The target was a DUF1569 domain-containing protein from Gemmataceae.

Target sequence: MPDRRKLTFATLDDAVRDAENLFAKGYDKAGNWDLAQVCFHLAEWMRYPIEGYPQLPLVLRPVFWLVRTAASKKIRNKILTEGFQAGGRTMPQTVSEPGGNASEAVAKLKDVAERFQGHTGPIHPSPLFGPLNKGDALQLQLLHCAHHLSFLIPK

Starting minibinder sequence: SLPAFLASLIRKALRVAAGEGSDDDLDDLYNGKQILLAAPFSNPDNMPESFEEEVAEAERRRGEEQ

Predicted starting complex, target first:
């Protein structure tokens, strides 16, 4: 099994270029997702801060409020320092079926990255991290891209 | 069960709020939020019984990646 890459992206353009290189050269997988799945997942999470997150059921909202009040800043700061951990759950609708169209998924990621970079309006509060300024939102997106792209090894 | 899972989540959040939370408590709170975000789109019978169960499942997933 190949080892994950260690990635750090300075810009979303760098992350998009990494995905484009994986498409052009082909890649080996260190994880379970193909390139189309990675790009689709990244694009979905990248658009939520600018378009809005899926709504929580009413009954779960008090628990999310408590955790947000108690811990979201500490959670955010830990991830900004250490990055994302493998094996966590995510929303299933952000995980596409295997074997999807990688060219379309890379193009979607590029489109959302351009929209994110150009966005000047408010950033929707994250259910995971609470309210975010654009700089922290960007840094979390860069870390998220580095995390998932690290499982794909260019040939 | 969901009530047991929510009770565990609340206890960890209160520990963190009191300044007594561990690094593991922060991981558990993050992963717990992800589970709750997934719940409307997942089979509710697949909810973990506790954070210990979720940690064990996450470690298995790390061996399988993503």
């Amino acid at each position: 099994m190949p080892d994950r890459r260690k990635l750090t992206f300075a810009t979303l353009d760098d992350a998009v270029r990494d995905a484009e290189n994986l498409f052009a050269k082909g890649y080996d997988k260190a994880g379970n997702w193909d390139l189309a799945q990675v790009c689709f997942h990244l694009a979905e999470w990248m658009r939520y801060p600018i378009e809005g997150y899926p709504q929580l059921p009413l009954v779960l909202r008090p628990v999310f409020w408590l955790v947000r009040t108690a811990a979201s800043k500490k959670i955010r700061n830990k991830i900004l320092t250490e990055g994302f951990q493998a094996g966590g759950r995510t929303m299933p609708q952000t995980v596409s079926e295997p074997g999807g169209n990688a060219s379309e998924a890379v193009a979607k990621l590029k489109d959302v990255a351009e929209r994110f970079q150009g966005h000047t309006g408010p950033i929707h509060p994250s259910p995971l991290f609470g309210p975010l300024n654009k700089g922290d939102a960007l840094q979390l997106q860069l870390l998220h891209c580095a995390h998932h792209l690290s499982f794909l090894i260019p040939k | 069960s969901l009530p047991a899972f929510l009770a565990s989540l609340i206890r960890k959040a209160l520990r963190v709020a009191a300044g007594e939370g561990s690094d593991d408590d922060l991981d558990d709170l993050y992963n717990g939020k992800q589970i709750l975000l997934a719940a409307p789109f997942s089979n509710p019978d697949n909810m973990p019984e506790s954070f210990e169960e979720e940690v064990a499942e996450a470690e298995r997933r790390r061996g399988e990646e993503q």

All structures and effects on binding described here are computed predictions, presumably reasonable guesses, and none was measured.

The first variant combined L29K and K33R in the binder's second helix, and predicted binding was reduced. One substitution replaced a hydrophobic side chain with a charged one, while the other kept a positive charge. Neither the starting design nor the variant could be placed reliably on the target, so no contact explained the loss. The starting design remained the current lead.

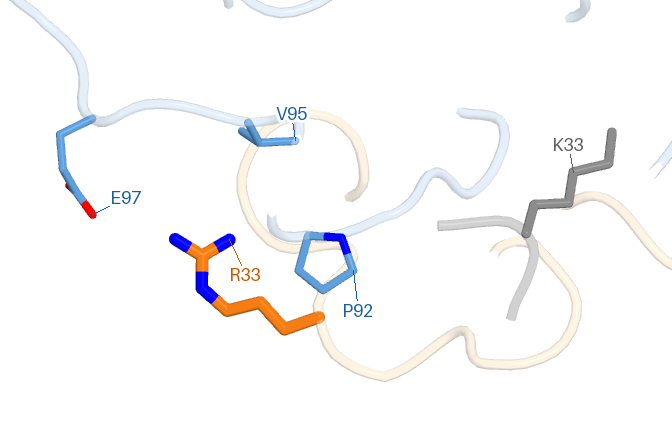
K33R near target Pro92, Val95 and Glu97, with the old binder laid onto the new pose, the old side chain in gray, the new one in orange and target residues in blue. Throughout, dashed lines are the polar contacts of just the one model drawn; the text goes by what most predictions agree on, which may be fewer bonds.

L9M in the first helix and D27E in the second left predicted binding essentially unchanged. Both were conservative, keeping a hydrophobic side chain at position 9 and an acid at position 27. The binder's placement stayed uncertain, and the pair was not kept.

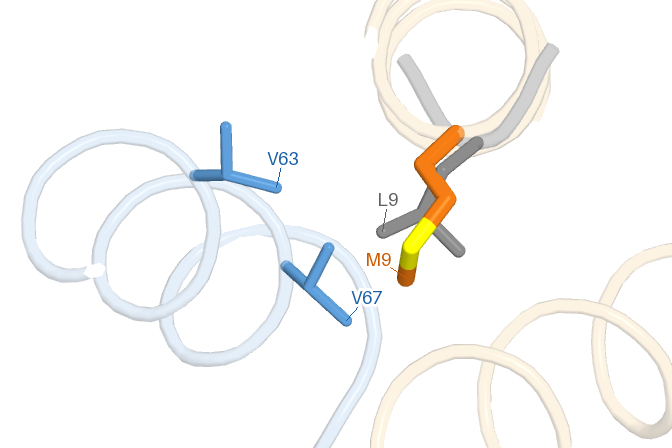
L9M with target Val63 and Val67.

With A13F, in the first helix, predicted binding was about the same. A methyl group became a bulky ring, but without a dependable model of the complex, this said little about how much room the position had. Ala13 stayed.

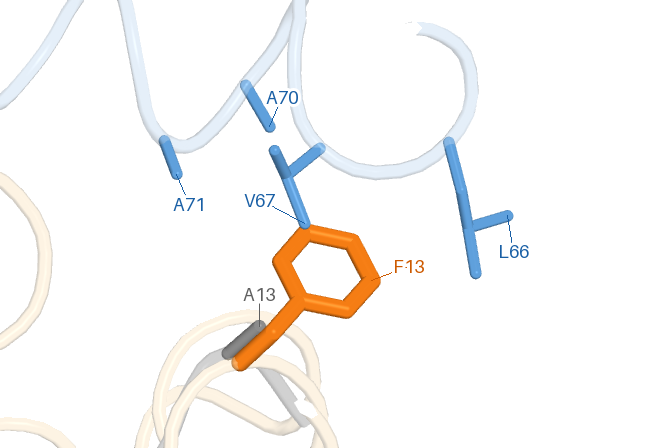
A13F with target Leu66, Val67, Ala70 and Ala71.

Pairing E53R in the third helix with E65Q in the C-terminal tail gave a predicted gain. The binder now adopted a credible pose, although neither new side chain touched the target consistently. Removing two acids and adding a base made the acidic binder less negative, which may have suited a target with basic residues around the site. The contacts did not explain the gain, and neither substitution could be credited alone. This variant became the current lead.

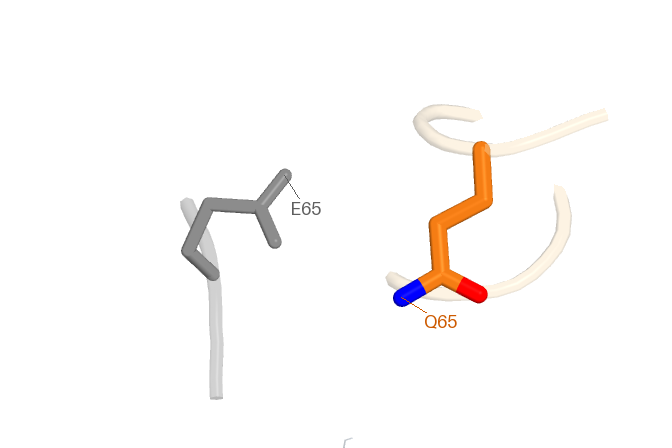
E65Q, with the old binder laid onto the new pose and no target residue close enough to be drawn.

A13F was tried on this lead together with F41M, in the second helix, and predicted binding was reduced. In the lead, binder Ala13 lay against target Val67, and binder Phe41 rested on target Pro54, Met91, Pro92 and Gln93. The variant no longer had a well-defined pose. A ring at position 13 may have crowded the target helix, or a flexible methionine may have covered the proline-rich patch less well than a flat ring. Both were dropped.

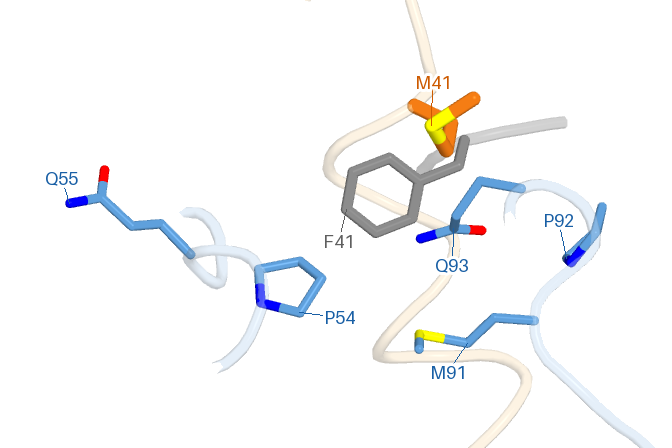
F41M with target Pro54, Gln55, Met91, Pro92 and Gln93.

L37F, alone in the second helix, produced a predicted loss. Binder Leu37 had nestled among target Leu56, Phe64, Met91, Pro127 and Leu128, and with phenylalanine the placement became unreliable. Both side chains are hydrophobic, so the likely problem was shape: a pocket that accommodated branched leucine may have had no room for a longer, rigid ring. Leucine was retained.

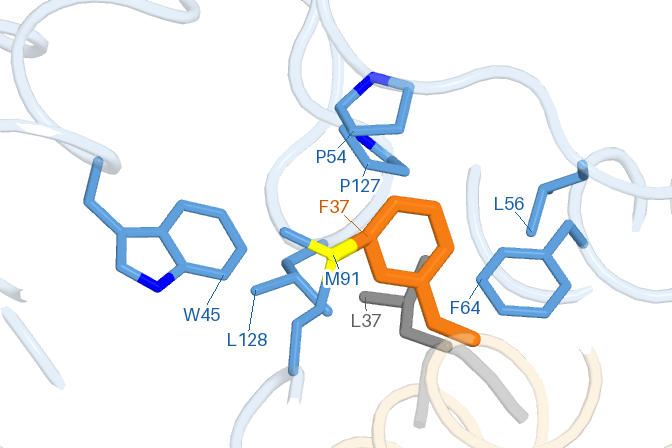
L37F with target Trp45, Pro54, Leu56, Phe64, Met91, Pro127 and Leu128.

For L26A with F41H, predicted binding fell, and the pose was again uncertain. Binder Leu26, in the second helix, had leaned on target Lys74 and Lys78, whose hydrocarbon stems offer a nonpolar surface that alanine would struggle to reach. Histidine put a smaller, more polar ring where binder Phe41 had met the target's prolines and Met91. Either could have been responsible, and neither was carried forward.

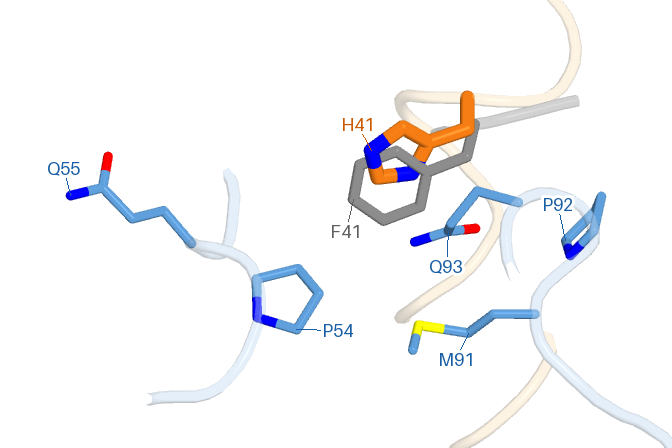
F41H with target Pro54, Gln55, Met91, Pro92 and Gln93.

The next variant carried L26I and P40D, both in the second helix, and predicted binding was improved. Binder Ile26 kept the contacts with target Lys74 and Lys78 and also reached Ile75. Binder Pro40 had touched target Pro57 and Leu60, whereas Asp40 had no persistent partner. Elsewhere, hydrogen bonds from the binder's Val16 backbone to target Lys74 and from binder Lys33 to the target's Leu128 backbone disappeared, as did binder Asp23's contact with target Lys78. Better hydrophobic fit at position 26, or removal of a proline from the helix, might have outweighed these losses. The variant became the current lead.

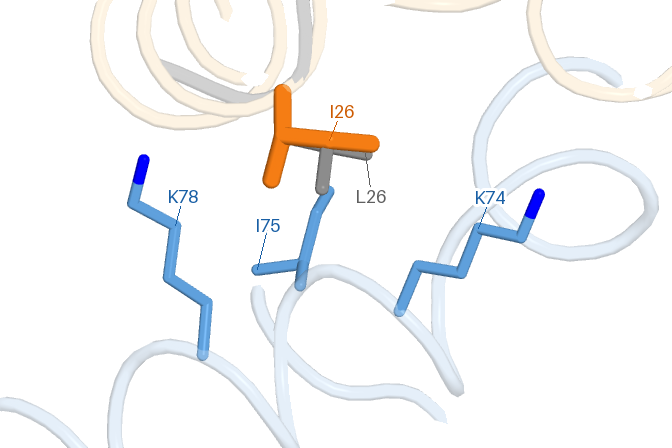
L26I with target Lys74, Ile75 and Lys78.

K33M by itself brought a predicted gain. Binder Lys33 had lain against target Phe64, Val67 and Leu128 while hydrogen bonding to the backbone of target Pro127. Methionine kept the same hydrophobic neighbors without that bond. Burying a charge is costly, so a neutral chain of similar length probably suited this greasy surface better. Binder Asp23 regained its contact with target Lys78, while binder Val16, Leu37 and Glu57 lost interactions with target Lys74, Pro127 and Arg89, respectively. Met33 was carried forward.

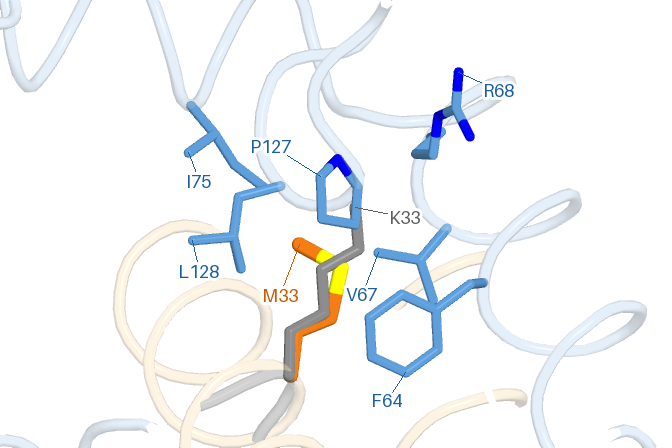
K33M with target Phe64, Val67, Arg68, Ile75, Pro127 and Leu128.

D40Y and R61D together improved predicted binding. Binder Tyr40 settled against target Pro57, where the aspartate had made no lasting contact. In the tail, binder Arg61 had touched target Gly87 and hydrogen bonded to its backbone, but sat close to the like-charged target Arg89. Asp61 formed a salt bridge with that arginine instead. Binder Phe41 also shifted from target Val59 and Leu60 to Pro54, Met91 and Pro92, and binder Gln34 lost a hydrogen bond to the target's Arg89 backbone. Both the added packing and the charge reversal were plausible contributors, and both entered the current lead.

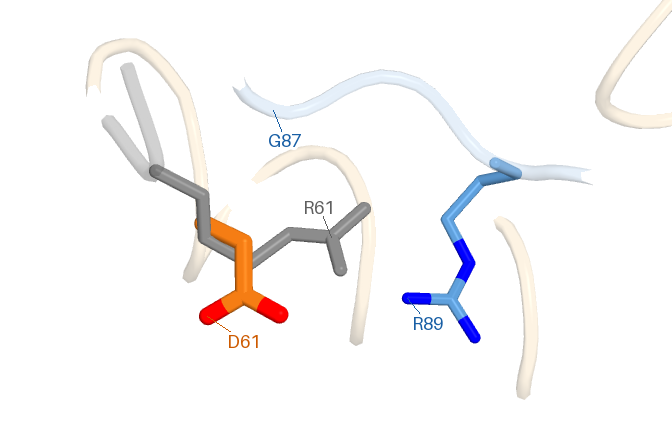
R61D with target Gly87 and Arg89.

Predicted binding held level with E64M and Q65T in the tail. Binder Met64 only grazed target Asn32, where the glutamate had had no regular partner. Binder Gln65 had hydrogen bonded to target Asn32 through its backbone, while Thr65 lay against target Phe151 instead. This looked like an even exchange of contacts, and the lead was unchanged.

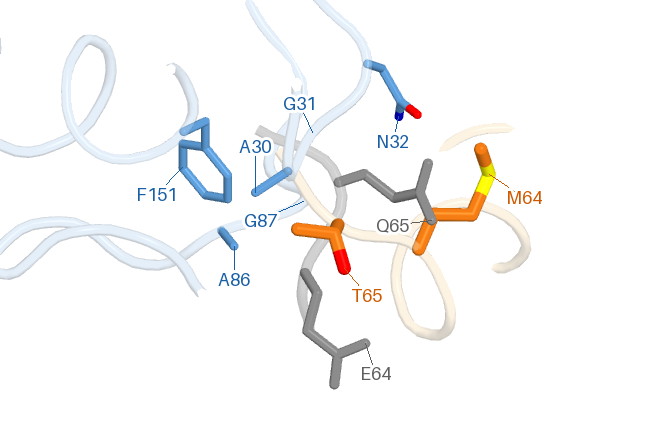
Q65T and E64M with target Ala30, Gly31, Asn32, Ala86, Gly87 and Phe151.

E64R also made no appreciable difference to predicted binding. The arginine merely brushed target Asn32 and Gly87. The binder's Asp23 backbone gained a hydrogen bond to target Lys78, and binder Tyr30 reached target Phe84, with no net benefit. Charge at position 64 seemed to matter little while the side chain hardly met the target. The substitution was not kept.

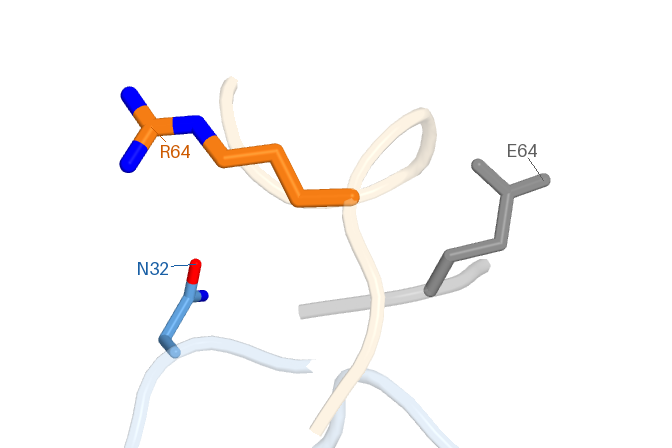
E64R with target Asn32, the old binder laid onto the new pose.

Y30F with F41Q, both in the second helix, caused a large predicted loss. Binder Phe30 kept the tyrosine's contacts with target Ile75, Ile79, Leu128 and Phe129. Binder Gln41 still touched target Met91, Pro92 and Gln93, and hydrogen bonded to the backbone and side chain of Gln93, but no longer reached Pro54. Binder Gln34 picked up a contact with target Arg89. The new hydrogen bonds, which would compete with water, apparently could not replace an aromatic face. The variant was set aside.

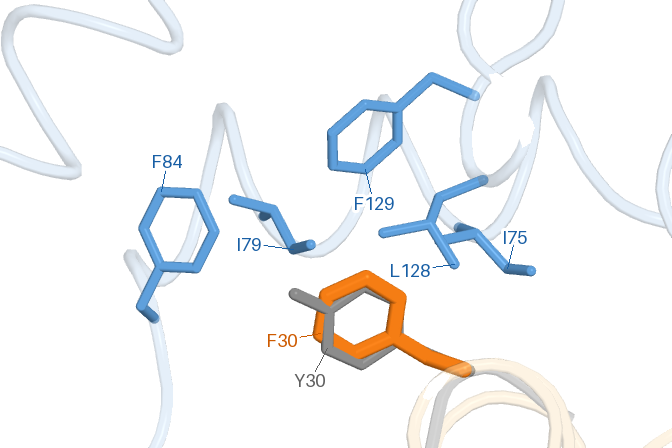
Y30F with target Ile75, Ile79, Phe84, Leu128 and Phe129.

When Y30F was paired with F41Y, predicted binding was comparable to the current lead's. Binder Phe30 kept its hydrophobic neighbors and added target Phe84. Binder Tyr41 stayed on target Met91, Pro92 and Gln93, exchanging the Pro54 contact for a hydrogen bond to the target's Gln55 backbone. This variant differed from the previous one only at position 41, which pointed to glutamine as the source of that large loss. Since tyrosine also missed Pro54, the ring itself seemed to matter more than that contact. The lead kept Tyr30 and Phe41.

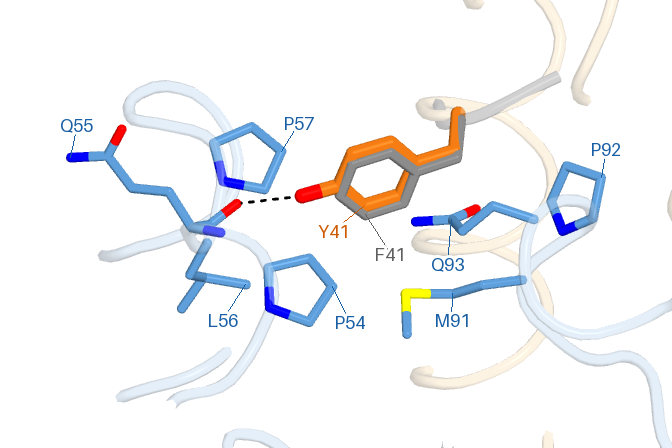
F41Y with target Pro54, Gln55, Leu56, Pro57, Met91, Pro92 and Gln93.

Combining Q34T and A38V in the second helix reduced predicted binding sharply. Binder Gln34 had lain on target Leu128, but Thr34 met Arg89 instead. Binder Ala38 had lightly touched the target loop from Arg89 to Pro92, whereas Val38 pressed on Arg89 and Thr90. Binder Ile35 and Glu57 both lost contact with target Arg89. Valine may have been too bulky beside this loop, and two adjacent turns bearing new beta-branched residues may have strained the helix. Their effects were not separated, and both were discarded.

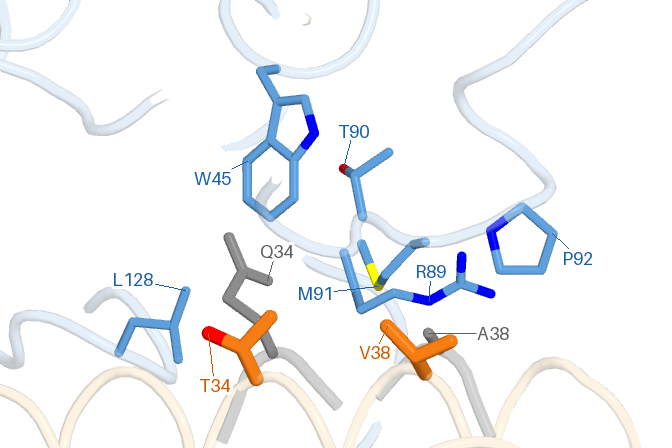
A38V and Q34T with target Trp45, Arg89, Thr90, Met91, Pro92 and Leu128.

M47F, in the loop after the second helix, and E64Y, in the tail, yielded a predicted gain. Binder Met47 had touched target Leu60, and Phe47 covered Val59 as well. Binder Tyr64 lay on target Pro92 and Val95, a surface that glutamate, methionine and arginine at this position had not engaged. The backbones of binder Arg62 and Gly63 gained hydrogen bonds to target Asn32 and Trp33, respectively. Target Arg89 formed a salt bridge with binder Glu59, losing those with binder Glu54 and Asp61 and its contact with binder Glu57. Broader hydrophobic coverage was a plausible reason for the gain, though neither ring was tested alone. Both were kept.

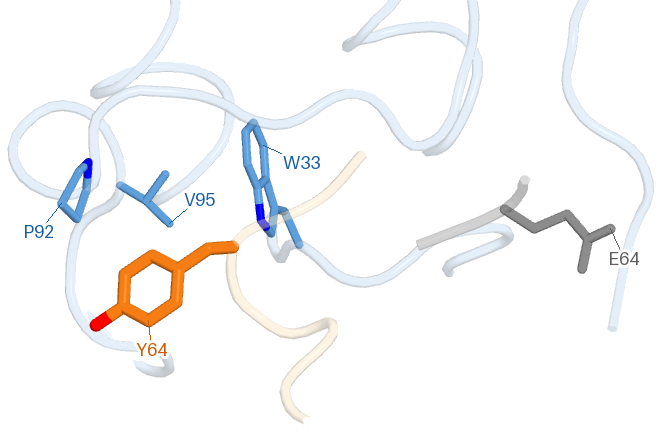
E64Y with target Trp33, Pro92 and Val95, the old binder laid onto the new pose.

This variant was the best overall, with a confidently modelled interface and a large predicted gain over the start. It carried L26I, K33M, P40Y, M47F, E53R, R61D, E64Y and E65Q.

Final sequence: SLPAFLASLIRKALRVAAGEGSDDDIDDLYNGMQILLAAYFSNPDNFPESFEREVAEAERDRGYQQ

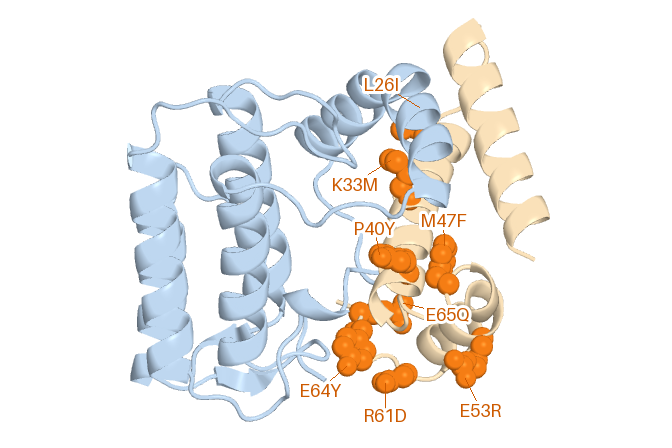
The whole final complex, with the target in pale blue, the binder in pale orange and side chains that differ from the start as orange spheres.

Overall, the predictions favored a binder whose second helix presented a well-fitted hydrophobic face. That meant a branched aliphatic residue at position 26 against target Lys74, Ile75 and Lys78, and an aromatic at 30 against target Ile75, Ile79, Leu128 and Phe129. Methionine was preferred to lysine at 33 beside target Phe64, Val67 and Leu128, leucine to phenylalanine at 37, and phenylalanine or tyrosine suited 41 over target Met91 and Pro92. The first helix added nonpolar contacts with the target helix from Val63 to Lys74.

Around this core, with support only from paired substitutions, the predictions favored aromatics at binder positions 40, 47 and 64 and an acid near target Arg89, although that arginine's partner varied. In the final model, binder Asp27 paired with target Lys78, and the tail hydrogen bonded to target Asn32, Trp33 and His148. The clearest things to avoid were lysine at 33, a bulky ring at 37 and glutamine at 41. Variants with methionine or histidine at 41, alanine at 26, or threonine at 34 together with valine at 38 were also predicted to bind less well, though the blame could not be assigned to single substitutions.